# Fitting a minibinder to a bacterial mRNA interferase

How do you cover a protein surface where greasy side chains sit among charged ones? This site on a bacterial mRNA interferase has leucine, valine and proline on its strands, next to arginines, while its loops carry lysines, a glutamate and more leucines. A binder has to cover nonpolar surface without leaving charges or backbone groups stranded away from water.

The target sequence: MRRGEIWLARLNPNTGAEAGKVRPVLILLNDALLATGMSPVLCIPLTSKLYKNLAGLRIAIAPRGLLLKPCYAMPEQARALDRNRFGEGSLATLTNAEMAQVEKLFIAACGMAQYLIPQH

The starting binder, a helical design of 94 residues: SRLEELLKEFKDNPDKREEVMKKIEDLLESRKGDPAFLEDFGRKVMSFVANMALDGELSVKNFDAFKKVMRKLKKYAKKLGADDEFFKRIKMSN

Predicted complex (target, then binder):
Amino acid sequence: MRRGEIWLARLNPNTGAEAGKVRPVLILLNDALLATGMSPVLCIPLTSKLYKNLAGLRIAIAPRGLLLKPCYAMPEQARALDRNRFGEGSLATLTNAEMAQVEKLFIAACGMAQYLIPQH
Amino acid sequence: SRLEELLKEFKDNPDKREEVMKKIEDLLESRKGDPAFLEDFGRKVMSFVANMALDGELSVKNFDAFKKVMRKLKKYAKKLGADDEFFKRIKMSN
């Protein structure tokens, strides 16, 4: 398990607008902490559905690995999940450019946009 | 293939999922000595599960049922001498 990998995870119990059931999730926790066996693991759920009112909070990920359709990371739904919630992985891996977009939107969702550095 | 038909039946028929899972398990058992079959089966099941999950259509119950099937596949593949490259090809950890 490494940062930027996509794994299946159980997200229930969930309530209201929270992402639930079993979903692919993006590993966000840094590799040094992952290597210690740290649990829970910080991750971002994926969806195949793009609602127009949420498009500014979504990072598009092209089909890759076992994921056969376009999907979207939901950084505002970032969660820490116990390692026992994870199933099979790695299903796929994000590019460095995609991870940079995830990081930018996660930082912005946390109210920390002032720490963003312009990218070339 | 028979597996692809069973997976489609599973997706399309929520009322029959336990029955269809039994057929999927029986198919695995009938071909458990065939390494090429195990690889193809593993890849197709893993892809189906991943894309059903991506669509938000995978319950915890069904996820756990597929995990049991994949644990059996892993056991059979190891008994046949499968290495780390086999499991990488089907997107599983050894």

Each mutant is made from the best design so far, called the reference, and compared with it. All structures and binding effects here are computed rather than measured, so they may be mistaken.

## 1. M92E

The M92E change seems to do nothing to predicted binding. The binder's M92, in a loop near the end of the chain, rests against target E88, whereas glutamate only grazes target G65. Meanwhile, binder K91 leaves target L66 for a salt bridge with E88, and binder V60 gains a backbone hydrogen bond to target G20. These shifts may offset the lost contact. The starting design remains the reference.

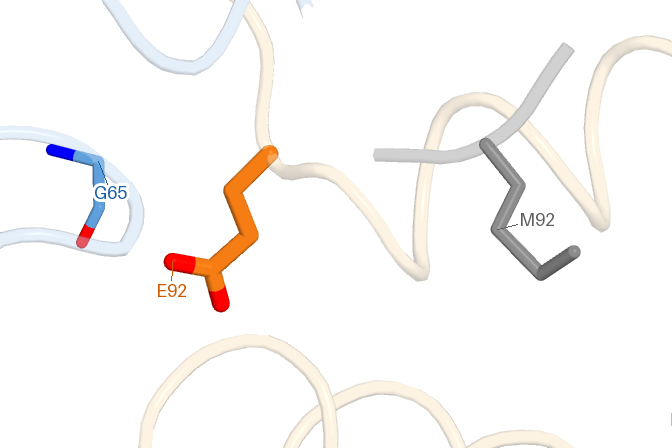
M92E near target G65, with the old binder laid onto the new pose, the old side chain in gray, the new one in orange and the target's residues in blue. In every panel, a dashed line is a polar contact in that particular model; the text follows the consensus of the predictions, so the two can differ.

## 2. A53I

A53I is a large loss for predicted binding. The alanine, on helix 3 of the binder, nestles against target V22, R23 and P24. With isoleucine, no reliable bound arrangement emerges, so there are no new contacts to interpret. The likely reason is that a branched side chain cannot fit where the helix lies so close to the strand. Alanine stays.

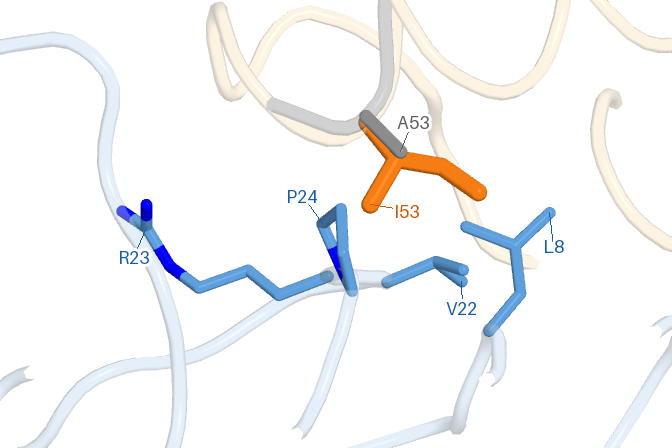
A53I laid onto the earlier design's pose, with target L8, V22, R23 and P24.

## 3. I90A

If I90A is made, the binder is expected to bind equally well. The isoleucine on helix 5 only brushes target L66, and alanine has no lasting contact with the target. Binder M92 also loses its contact with target E88, at no apparent cost. Position 90 seems to contribute little, and the reference is unchanged.

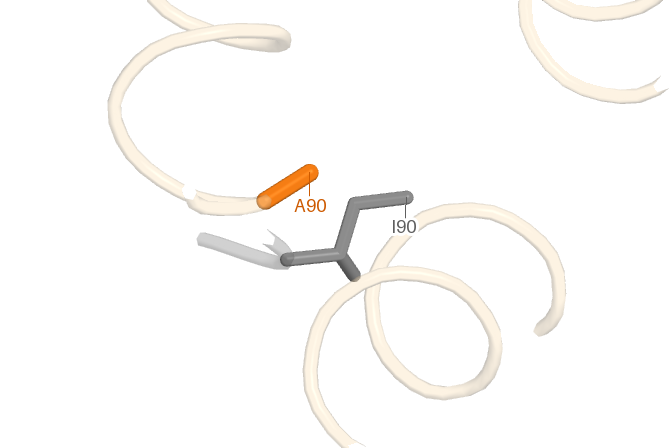
I90A, with no target residue close enough to be drawn.

## 4. N51S

If you make N51S in this binder, predicted binding goes up. The asparagine on helix 3 hydrogen-bonds to the backbone of target L66 and L68 and leans on L68. Serine trades these contacts for a hydrogen bond to target K69.

The neighbors adjust too. Binder S47 now touches target L68, and binder V60 forms a backbone hydrogen bond with target G20, while some packing against target S48, G87 and L91 disappears. The shorter polar side chain may let the helix settle more comfortably against the loop. N51S becomes the reference.

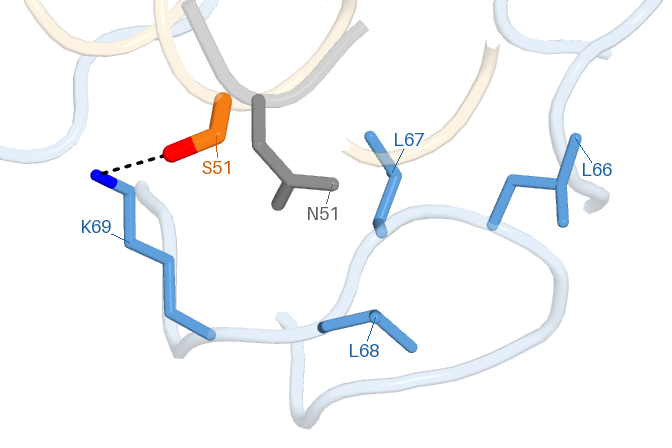
N51S beside target L66, L67, L68 and K69.

## 5. L54R

The binder with L54R is predicted to underperform the reference. This helix 3 leucine sits among target P24, L46, T47, K69 and C71, while its backbone hydrogen-bonds to target S48. Arginine keeps only the contact with K69, and binder S51 loses its hydrogen bond to that lysine. A long, positive side chain probably suits neither the largely nonpolar pocket nor the lysine beside it. Leucine is retained.

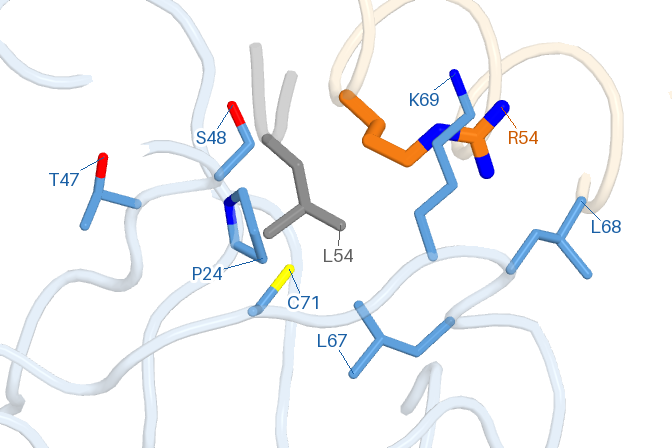
L54R with target P24, T47, S48, L67, L68, K69 and C71.

## 6. S59M

The S59M change appears to make no difference to modelled binding. Serine, in a binder loop, skims target G20 and V22, and the longer methionine reaches target A19 and K21. Holding a flexible side chain against the surface may cost about as much as the added contact returns. The mutation is not carried forward.

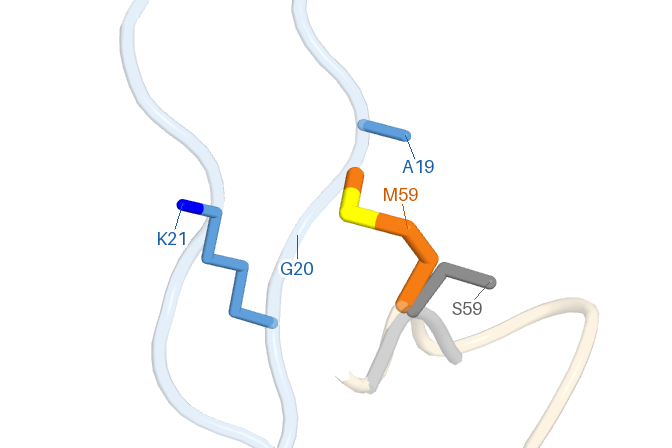
S59M next to target A19, G20 and K21.

## 7. L54A

L54A is a loss for computed binding. Alanine preserves the backbone hydrogen bonds to target S48, but within the leucine's pocket it reaches only target P24. Hydrogen bonds from the backbone of binder G56 and V60 to target K21 and G20, respectively, also disappear. Together with the arginine mutant, this suggests that position 54 needs enough nonpolar bulk to fill the pocket. The reference keeps its leucine.

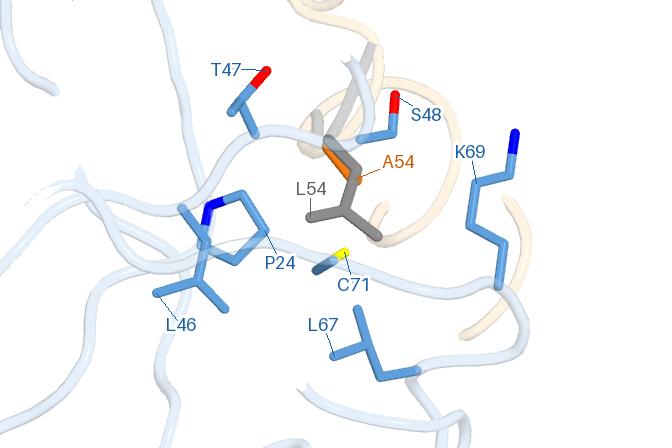
L54A among target P24, L46, T47, S48, L67, K69 and C71.

## 8. M46Y

With M46Y, the binder is expected to bind the target worse. Both methionine and tyrosine lie against target L66 from helix 3, and the mutant even adds a contact between binder A50 and target L91. The contacts do not explain the loss, though a rigid ring may be harder to accommodate than a pliable methionine. The mutation is dropped.

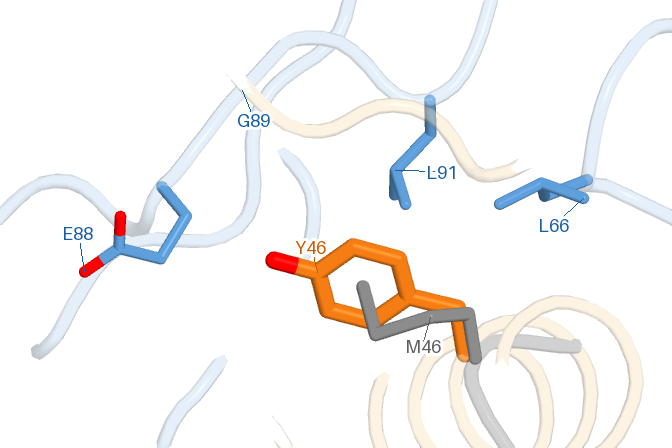
M46Y with target L66, E88, G89 and L91.

## 9. K91M

If you make K91M, predicted binding stays put. The lysine in the binder's terminal loop touches target L66. Methionine keeps that contact and extends to target S90 and L91, while binder F63 picks up target G87. A nonpolar side chain looks like a natural match for these leucines, yet the extra packing brings no evident benefit. The reference stands.

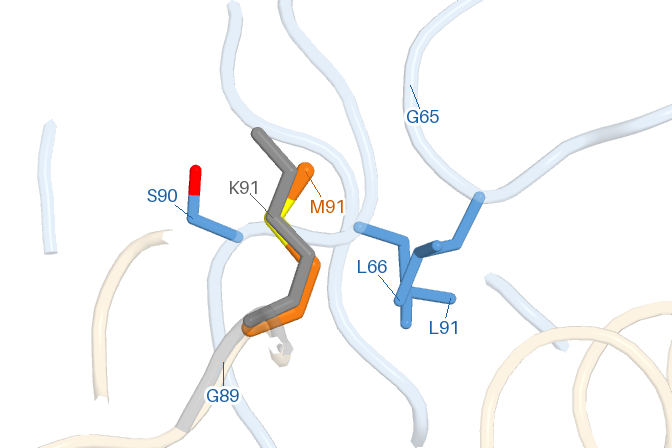
K91M near target G65, L66, G89, S90 and L91.

## 10. S93R

The binder with S93R matches the reference in predicted binding. Serine, next to last in the chain, makes glancing contact with target E88. Arginine hovers by target G87, E88 and G89 without forming a salt bridge, perhaps because the chain end is too mobile to hold the charges together. New contacts from binder R43 and S47 to target L66 do not tip the balance, and serine stays.

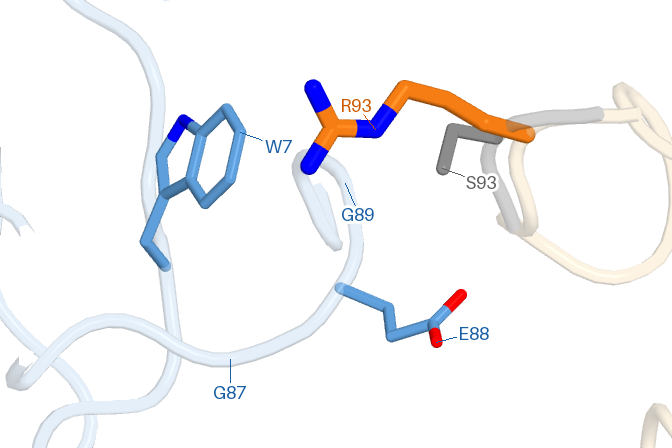
S93R alongside target W7, G87, E88 and G89.

## 11. F63V

The F63V change seems to hurt modelled binding. From helix 4, the phenylalanine ring spans target L8 and V22, both on strands. Valine reaches only V22, and a new contact between binder M46 and target E88 does not make up the difference. This nonpolar patch probably needs a larger side chain to cover it, so phenylalanine is kept.

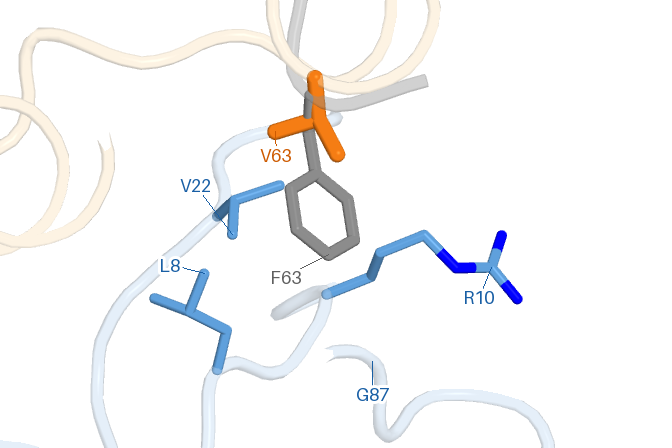
F63V facing target L8, R10, V22 and G87.

## 12. K67M

K67M is a gain for predicted binding. The lysine on helix 4 places its positive charge close to target R10, whereas methionine is neutral and makes no steady contact with the target. Binder K11 also no longer sits near the like-charged target K69, and binder R43 and M92 gain contacts with target L66 and E88, respectively.

Relief of repulsion is the simplest reading: a mutation can help without gripping anything itself. The reference is now N51S+K67M.

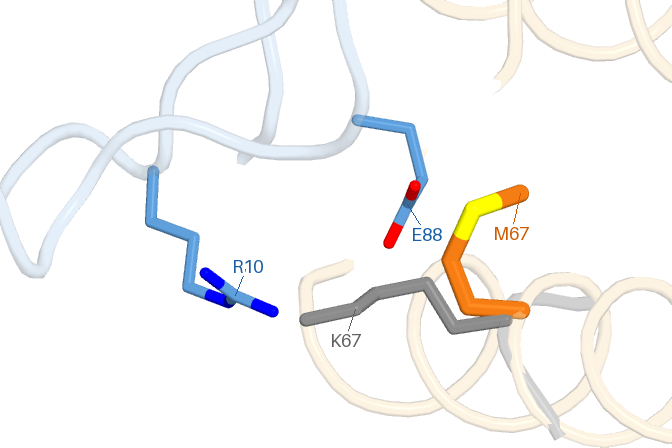
K67M with target R10 and E88.

## 13. G56K

If G56K is made, the binder is predicted to hold the target less well. The glycine, in the loop after helix 3, uses its backbone to hydrogen-bond to target K21. Lysine loses that bond and lies against target R23, bringing positive charges together. Binder A53 gains a backbone hydrogen bond to R23, but the repulsion and the loss of glycine's backbone freedom probably outweigh it. Glycine stays.

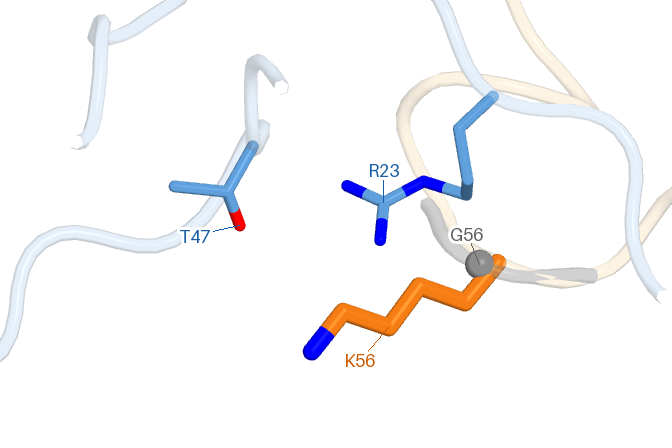
G56K beside target R23 and T47.

## 14. F63Y

Make F63Y, and computed binding holds level. In the current reference, this phenylalanine touches target L8, R10, V22 and G87. Tyrosine retains R10 and V22 and exchanges the others for a hydrogen bond to the backbone of target E88. Set beside the valine mutant, this suggests that a broad aromatic ring is the useful feature and that a hydroxyl is tolerated. The reference does not change.

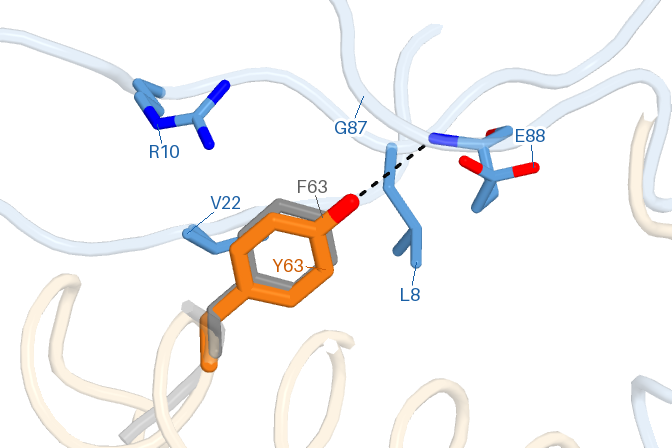
F63Y among target L8, R10, V22, G87 and E88.

## 15. V49W

The binder with V49W is predicted to fall far short of the reference. Valine on helix 3 scarcely reaches target L8, while tryptophan presses against it. Around it the interface rearranges: binder V60 leaves target G20 for N12, binder R43 loses target L66, and binder M67 meets target G87 and E88. The bulky ring may wedge the binder out of position or disturb its own helix packing. Valine is retained.

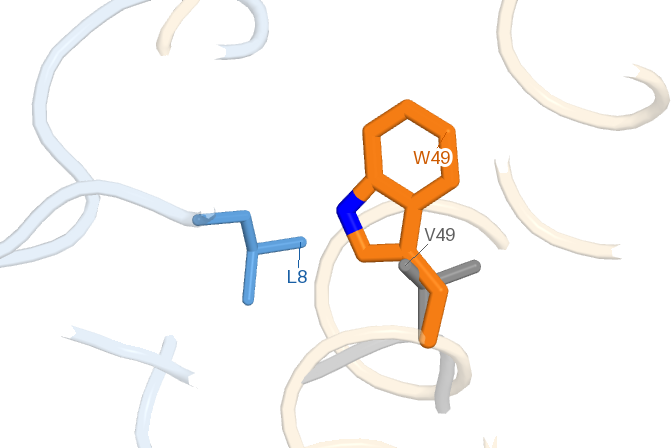
V49W next to target L8.

## 16. K91G

The K91G change seems to help predicted binding. The lysine rests on target L66 and L91. Glycine gives up that packing and forms a backbone-to-backbone hydrogen bond with target G89. Binder S93 makes a similar bond with target E88, and binder R71 gains a salt bridge to the same glutamate.

Since methionine made no difference here, removing the charge is unlikely to be the whole explanation. More plausibly, glycine lets the binder's tail bend to lie along the target loop. The reference becomes N51S+K67M+K91G.

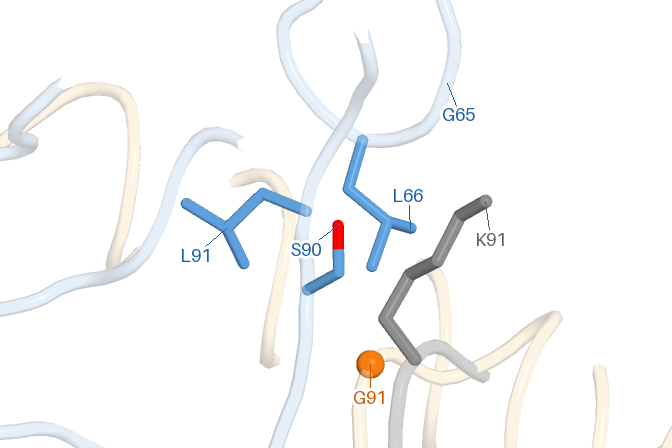
K91G near target G65, L66, S90 and L91.

## 17. R71K

R71K is predicted to be binding-neutral. The helix 4 arginine lies against target E88 and forms a salt bridge with it, while lysine barely reaches it. Exposed salt bridges compete with water and often contribute little. The result hints that the benefit of K91G owes more to backbone pairing than to this charge pair. Arginine stays in the reference.

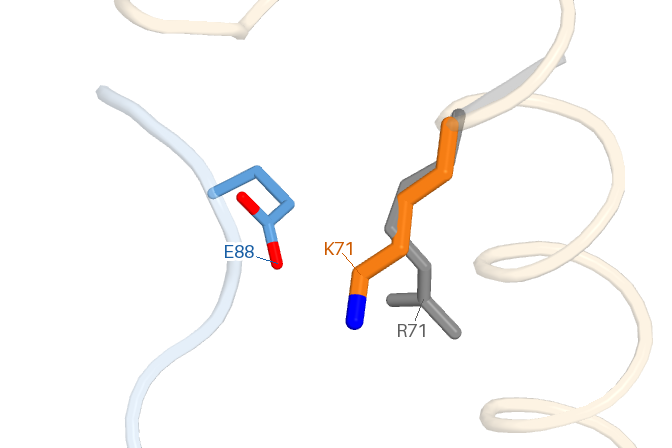
R71K with target E88.

## 18. V60E

If V60E is made, the binder is expected to bind about as well as before. Valine on helix 4 touches target R10, G20 and K21 and shares a backbone hydrogen bond with G20. Glutamate makes only faint contact with target R10, N12 and V22. Either the valine's contacts are worth little, or a negative charge near R10 compensates for them. The mutation is not kept.

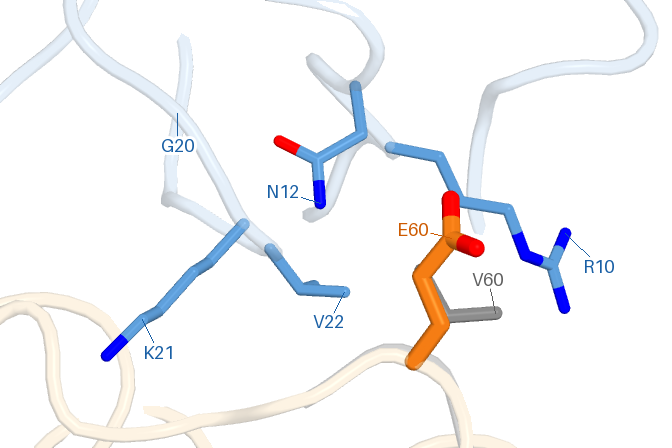
V60E with target R10, N12, G20, K21 and V22.

## What this target wants from a binder

The best design in the series is N51S+K67M+K91G, which is predicted to bind far better than the starting design.

Its sequence: SRLEELLKEFKDNPDKREEVMKKIEDLLESRKGDPAFLEDFGRKVMSFVASMALDGELSVKNFDAFMKVMRKLKKYAKKLGADDEFFKRIGMSN

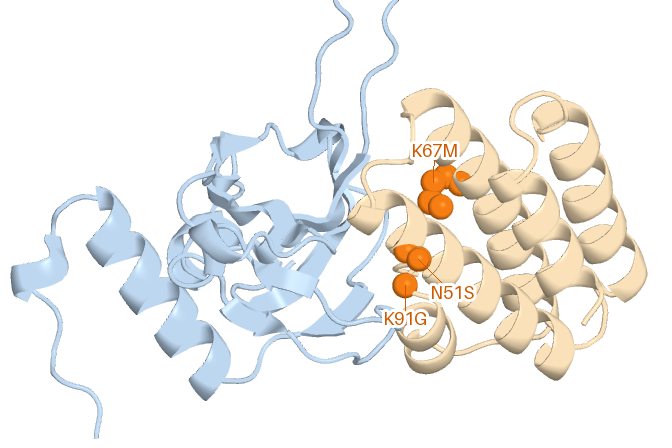
The whole final complex, with the target in pale blue, the binder in pale orange and the side chains that differ from the start as orange spheres.

The predictions favor an interface built on helix 3, with side chains closely matched to the available space. Binder L54 fills the pocket formed by target P24, L46, T47, K69 and C71, and its backbone bonds to target S48. Beside it, position 53 does best as a small alanine, while valine at 49 and methionine at 46 are preferred to the aromatic residues tried. On helix 4, position 63 calls for a ring, either phenylalanine or tyrosine, over target R10 and V22.

Around this core, the predictions favor a short polar serine at binder position 51, facing target K69, and an uncharged residue at 67. Glycine is preferred at 56 and at 91, where it appears to let the tail pair with the backbone of target E88 and G89. In the final model, binder D55 and D64 also form salt bridges with target K69 and R10, respectively, and binder L58 pairs its backbone with target V22, though no mutant tests these positions.

The changes to avoid, by these predictions, are added bulk at binder positions 49 and 53, smaller side chains at 54 and 63, and positive charge at 54, 56 or 67, near the target's own lysine and arginines. Binder positions 59, 60, 71, 90, 92 and 93 tolerate the substitutions tried, so gaining or losing a contact there is a poor guide to modelled binding.